# Substitutions in a nanobody against a plant helical domain

The site on this argininosuccinate lyase C-terminal domain-containing protein, from Pentapetalae, posed a problem of mixed chemistry. Its helices presented aromatic and aliphatic side chains among glutamates and arginines, so a binder had to cover nonpolar surface while accommodating charges of both signs. All structures and binding outcomes here were predicted computationally, and none was measured in an assay.

Target sequence: MGDHNSSQASYIHLVHHLIEECIVLNMGKEECMDALFKHANIKPIITSTVWKELEKENKEFFEAYERRREEIATEKETARIIQDLLSRTTI

Starting nanobody sequence: QVQLQESGGGLVQAGGSLRLSCAASGNTDIIKIMGWYRQAPGKEREFVAAISTSGGPTYADSVKGRFTISRDNAKNTVYLQMNSLKPEDTAVYYCASTLRTYWGQGTQVTVSS

Predicted complex (target, then binder):
């Protein structure tokens, strides 16, 4: 009745869920590893292992996700530059 | 338990448009990223698009610019607007909780040349 695989499966499901939350927050793998270690005391190697398994099963999604993260970062920097220029310019 | 139900598939001529819907029901609090996958006969399932509860869409390169994914969080429903359809878009389209094991039954999209 006491099933070690059941406890490990529950832990892996928790890590999977937390990684999904990190992705909703637009975080990359390293940011996720740091956050889960800092806030949930999850060893980074465990987070990295689960993340890599998700990447293998969802290769196209993760490639597109990282591209989107890059696009967002570029858009934010462009907006910051324009806002800064507008605050200096009298029209 | 989460149930996903697709609708909106059908037959359309190349260059045409279709809008797919996927309604999630059950214990939907655990579904943060939903999306679409497709499988053509004799091919592996491939990613099409996904969207999170925060509204950020992610697209496969093959559909970017032609397909638009959107989400109505109040209805737990995700939509895929498919424009400029090509014969190579012919497939069974599956709604899925991306990164999770919940899948819909699939809806057939057939694009005739």
């Amino acid at each position: 009745m006491g099933d070690h695989n059941s406890s490990q499966a529950s832990y892996i499901h928790l890590v999977h869920h937390l990684i999904e939350e990190c992705i909703v927050l637009n975080m990359g793998k390293e940011e996720c590893m740091d956050a889960l270690f800092k806030h949930a005391n999850i060893k980074p190697i465990i987070t990295s292992t689960v993340w890599k398994e998700l990447e293998k099963e969802n290769k196209e999604f993760f490639e597109a996700y990282e591209r989107r993260r890059e696009e967002i970062a570029t858009e934010k920097e462009t907006a910051r530059i324009i806002q800064d220029l507008l605050s200096r310019t009298t029209i | 338990q989460v149930q996903l139900q697709e609708s909106g598939g059908g037959l359309v001529q190349a260059g045409g448009s279709l809008r797919l819907s996927c309604a999630a029901s059950g214990n939907t609090d655990i579904i943060k990223i939903m999306g679409w996958y497709r499988q053509a006969p004799g091919k592996e399932r491939e990613f099409v698009a996904a969207i999170s509860t925060s509204g950020g869409p992610t697209y496969a390169d093959s559909v970017k610019g032609r397909f638009t994914i959107s989400r109505d969080n109040a209805k737990n429903t995700v939509y895929l607007q498919m424009n400029s359809l090509k014969p190579e878009d012919t497939a069974v389209y599956y709604c899925a909780s991306t990164l999770r094991t919940y899948w819909g039954q699939g809806t057939q999209v057939t694009v005739s040349s």

Numbering is sequential along each chain, with no antibody scheme applied. Every substitution was made in the nanobody, and each variant was built on and compared with the incumbent, the best design up to that point.

## T58K

T58, in CDR2, packed against target F61, A64 and Y65. T58K was probably a much worse binder, by prediction. No reliable pose emerged, but a long, charged lysine plausibly suited this largely nonpolar patch poorly.

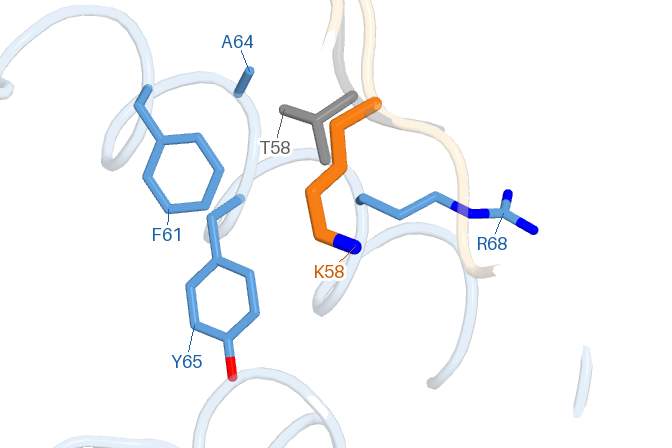
T58K is shown by target F61, A64, Y65 and R68, with the old side chain gray, the new one orange and target residues blue. Each close-up shows one of several predicted models, with close polar atoms joined by dashes; a bond that most other predictions lack is treated as absent in the text.

## I33K + A50I + G56E

In CDR1, I33 lay against target E20 and I23; in CDR2, A50 met target F61 and G56 grazed target R68. The variant was dropped, predicted to bind far worse. Its placement was uncertain, and any of the new charges or the added bulk could have been responsible.

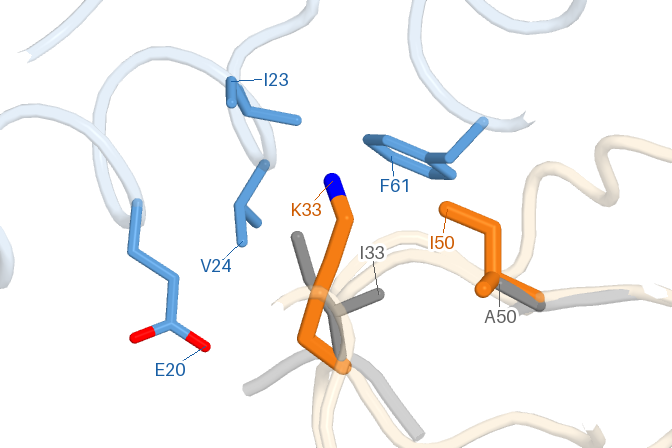
I33K and A50I are laid onto the earlier pose, by target E20, I23, V24 and F61.

## P57A

P57, in CDR2, only brushed target R68. Predicted binding improved, and P57A became the incumbent. The A57 backbone hydrogen-bonded to R68, and nanobody R100 gained a hydrogen bond to target N58. Neither bond involved the alanine side chain, leaving the cause unclear.

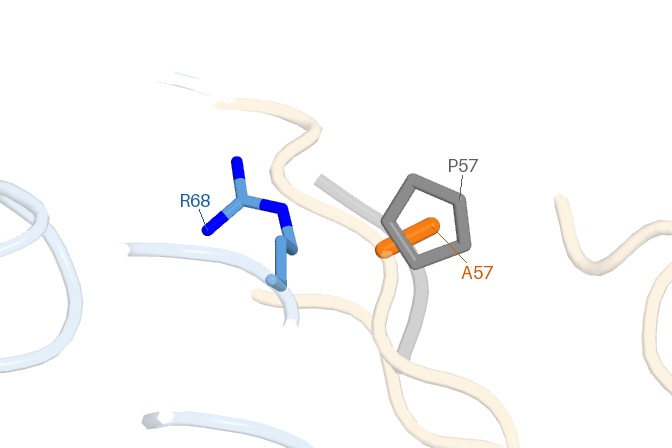
P57A is shown beside target R68.

## T58S

In the new incumbent, T58 rested on target A64 and Y65. T58S appeared to compromise predicted binding severely. Serine kept only the A64 contact, and nanobody R100 lost its bond to target N58. Since serine retains the hydroxyl, threonine's methyl branch was probably what mattered.

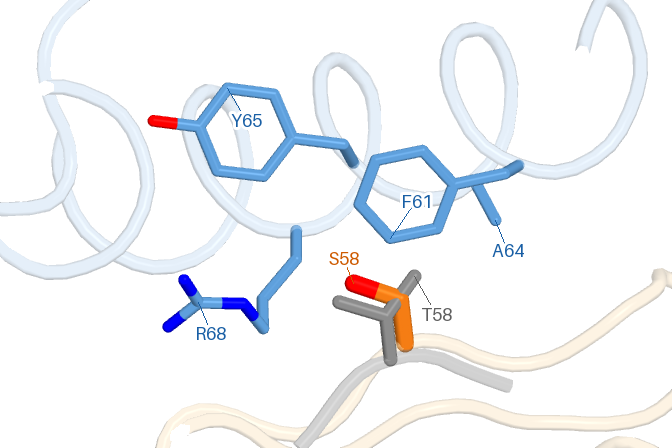
T58S is shown with target F61, A64, Y65 and R68.

## K32R + S54H + L99V

K32 (CDR1) formed a salt bridge with target E21, S54 (CDR2) hydrogen-bonded to the target V24 backbone, and L99 (CDR3) nestled against target L54, F61 and F62. Together, the substitutions probably made a far worse binder, and the model offered no dependable pose. Valine may have been too short for the hydrophobic cluster, though its effect was not isolated.

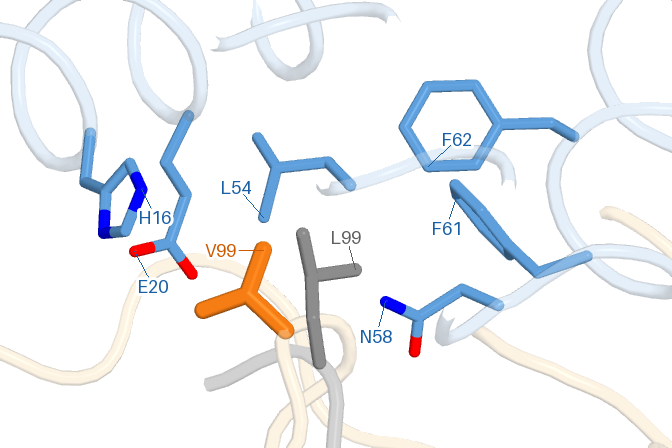
L99V is shown among target H16, E20, L54, N58, F61 and F62.

## T53V

T53, in CDR2, made marginal contact with target V24. The T53V variant was set aside, predicted to bind worse. Valine did pack on V24, but nanobody R100 lost its packing and hydrogen bond with target N58. The local gain may have come at the expense of fit elsewhere.

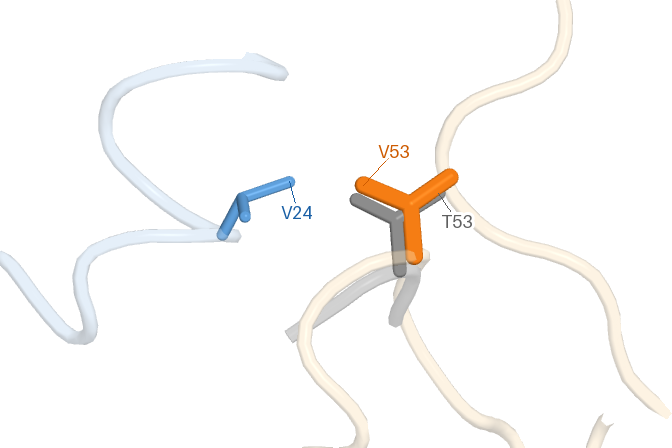
T53V is shown beside target V24.

## T98V

T98, in CDR3, scarcely reached target E20. Predicted binding strengthened, making T98V the incumbent. Valine packed on target F61, and its neighbors rearranged. L99 left target L54, packed on N58 and hydrogen-bonded through its backbone to H16. R100 traded hydrogen bonds with target E57 and N58 for a salt bridge with E20. Replacing a hydroxyl with a methyl probably suited the aromatic surface without adding much bulk.

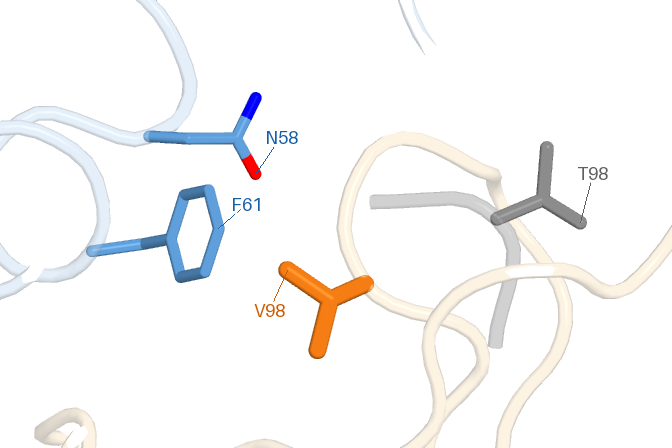
T98V is shown by target N58 and F61, with the old binder laid onto the new pose.

## S54G

S54 still hydrogen-bonded to the target V24 backbone. S54G appeared neutral in the prediction, so serine stayed. Glycine hardly contacted V24, and nanobody T58 lost its packing on target F61, suggesting that the serine's bond contributed little.

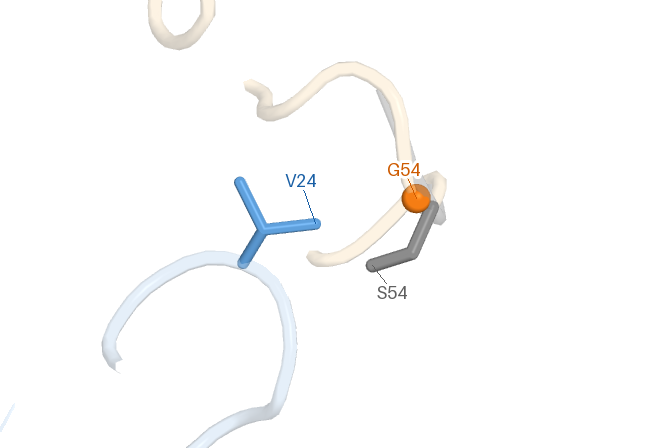
S54G is shown beside target V24.

## T28I + I31V + T58V

T28 and I31, in CDR1, had no consistent target contact, while T58 lay on target F61, A64 and Y65. The combination was probably a better binder and became the incumbent. I28 and V31 still made no lasting contact, whereas V58 packed on target F61, A64 and R68. Valine's branched, nonpolar shape offered a plausible explanation, but no variant separated it from the CDR1 changes.

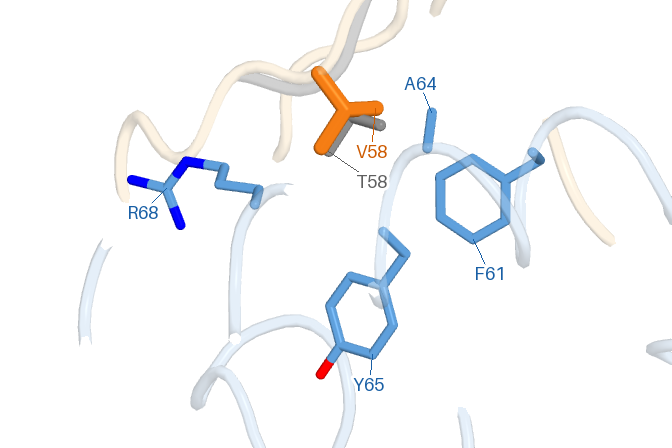
T58V is shown with target F61, A64, Y65 and R68.

## L99W

L99 packed on target N58, F61 and F62, its backbone bonded to H16. L99W brought no predicted gain or loss and was not kept. Tryptophan extended the packing to target H16, E20, I23 and L54, and nanobody K32 and I33 gained backbone bonds to E20. However, R100 lost its salt bridge with E20, perhaps offsetting those gains.

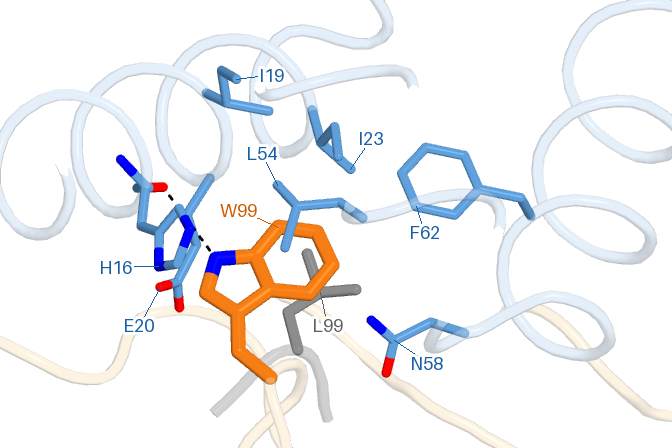
L99W is shown among target H16, I19, E20, I23, L54, N58 and F62.

## V98F

V98 sat against target F61. With V98F, predicted binding weakened relative to the incumbent. Phenylalanine reached target E20, I23, F61 and F62, and CDR1 gained contacts, but nanobody L99 lost its H16 bond and its packing on N58 and F61. The ring probably crowded its neighbor out of place.

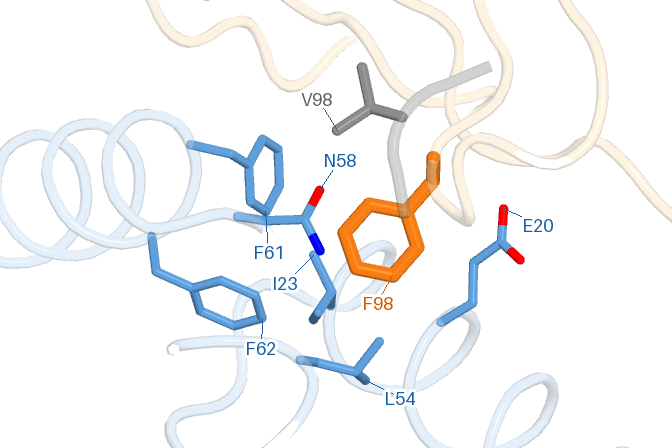
V98F is shown among target E20, I23, L54, N58, F61 and F62.

## A57P

A57 now only skimmed target R68. Restoring proline appeared neutral for predicted binding, and alanine stayed. This time the proline backbone hydrogen-bonded to R68, so that bond did not require alanine. The earlier advantage of alanine may have depended on the surrounding sequence.

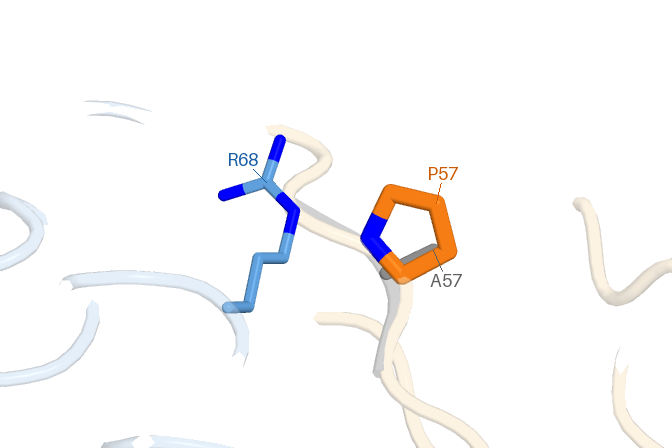
A57P is shown beside target R68.

## T53F + Y59I + V98S

In CDR2, T53 lightly touched target V24, as Y59 did A64 and R67; V98 packed on target F61. This variant was probably a far worse binder. F53 found no stable contact and I59 just brushed A64. S98 exchanged F61 packing for a backbone bond to target H16, while nanobody L99 lost its H16 and N58 contacts. Losing nonpolar cover on F61 may have hurt, though the substitutions were not separated.

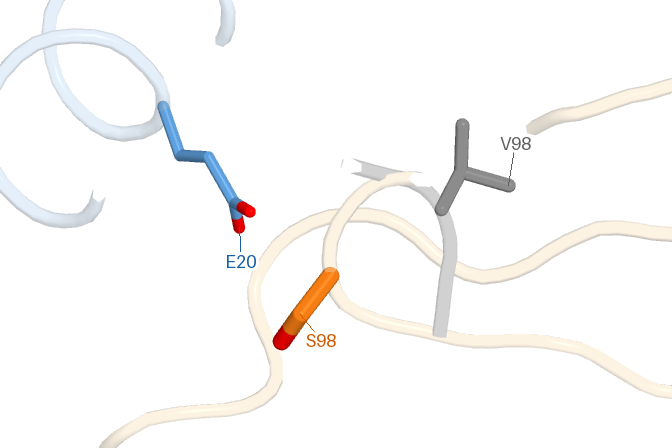
V98S is shown near target E20, with the old binder laid onto the new pose.

## A50L + G56M + V58A

A50 met target F61, G56 grazed R68, and V58 covered F61, A64 and R68. The variant was rejected, predicted to bind far worse, and yielded no trustworthy pose. Crowding at 50 or 56 and lost packing at 58 were all possible causes.

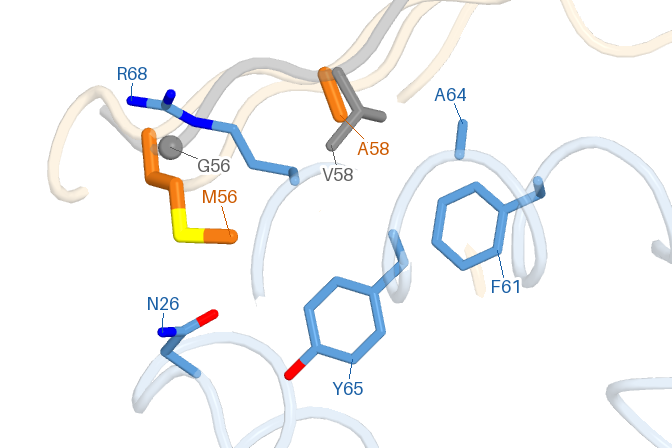
V58A and G56M are shown with target N26, F61, A64, Y65 and R68.

## A57T

A57 lay at the fringe of target R68. With A57T, predicted binding was essentially unchanged, and the incumbent stood. Threonine was equally peripheral, although nanobody framework F47 gained packing on target A64. This side chain seemed to matter little here.

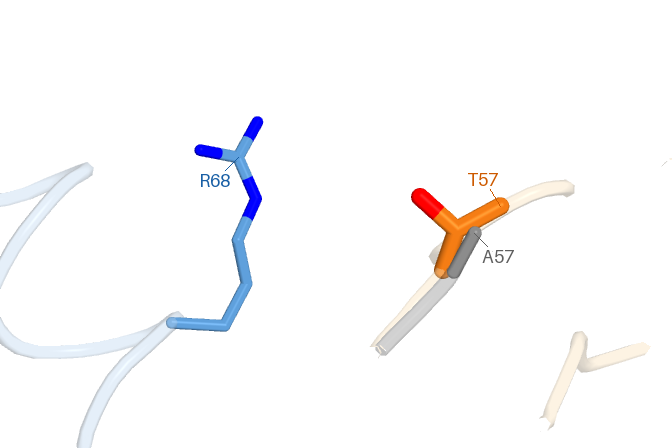
A57T is shown beside target R68.

## S52D + S54G + R100P

S52 and S54 packed on target V24, with S54 also bonding to its backbone. R100 hydrogen-bonded to target H17 and formed a salt bridge with E20. The combination appeared to compromise predicted binding heavily. D52 still met V24, G54 nearly lost it, and P100 packed only on target H16. Nanobody L99 lost its H16 bond and F61 packing. Because S54G alone had been neutral, suspicion fell on the charge beside V24 or the proline in CDR3.

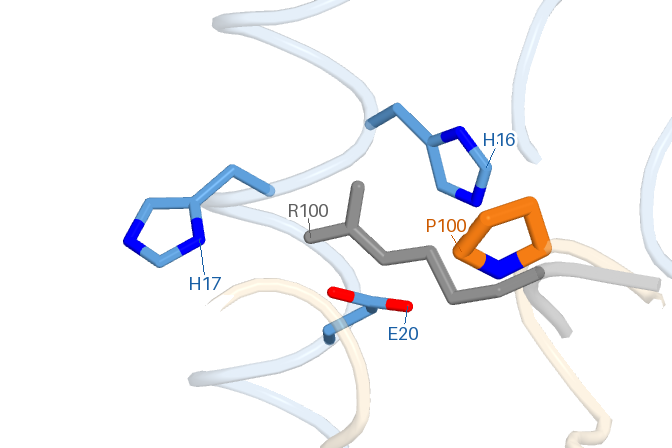
R100P is shown with target H16, H17 and E20.

## The final design

The best design carried T28I + I31V + P57A + T58V + T98V. It was predicted to bind far better than the start, with a confidently modelled interface.

Final nanobody sequence: QVQLQESGGGLVQAGGSLRLSCAASGNIDIVKIMGWYRQAPGKEREFVAAISTSGGAVYADSVKGRFTISRDNAKNTVYLQMNSLKPEDTAVYYCASVLRTYWGQGTQVTVSS

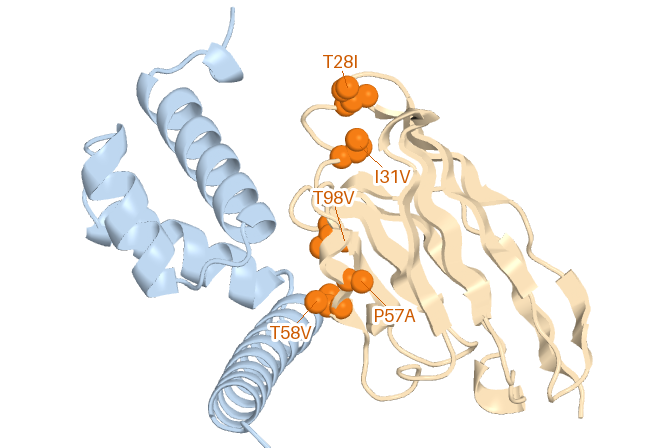
The final complex is shown with the target pale blue, the nanobody pale orange and side chains differing from the start as orange spheres.

## What the target wants

The predictions favored close nonpolar packing around target F61, supplied by nanobody I33, F47, A50, V58, V98 and L99. Position 58 did best with a compact, branched side chain, and position 98 with valine. Position 99 accepted leucine or tryptophan, while 54 tolerated glycine and 57 was permissive in the final background.

Around that core, the favored design paired nanobody K32 with target E21, R100 with E20, D61 with R67 and K64 with E71, although these salt bridges were not tested individually.

The predictions argued against lysine or serine at 58, phenylalanine at 98 and valine at 53. Enlarging A50 and placing proline at 100 were disfavored only in combinations. Extra contacts alone did not improve predicted binding when neighboring residues lost theirs.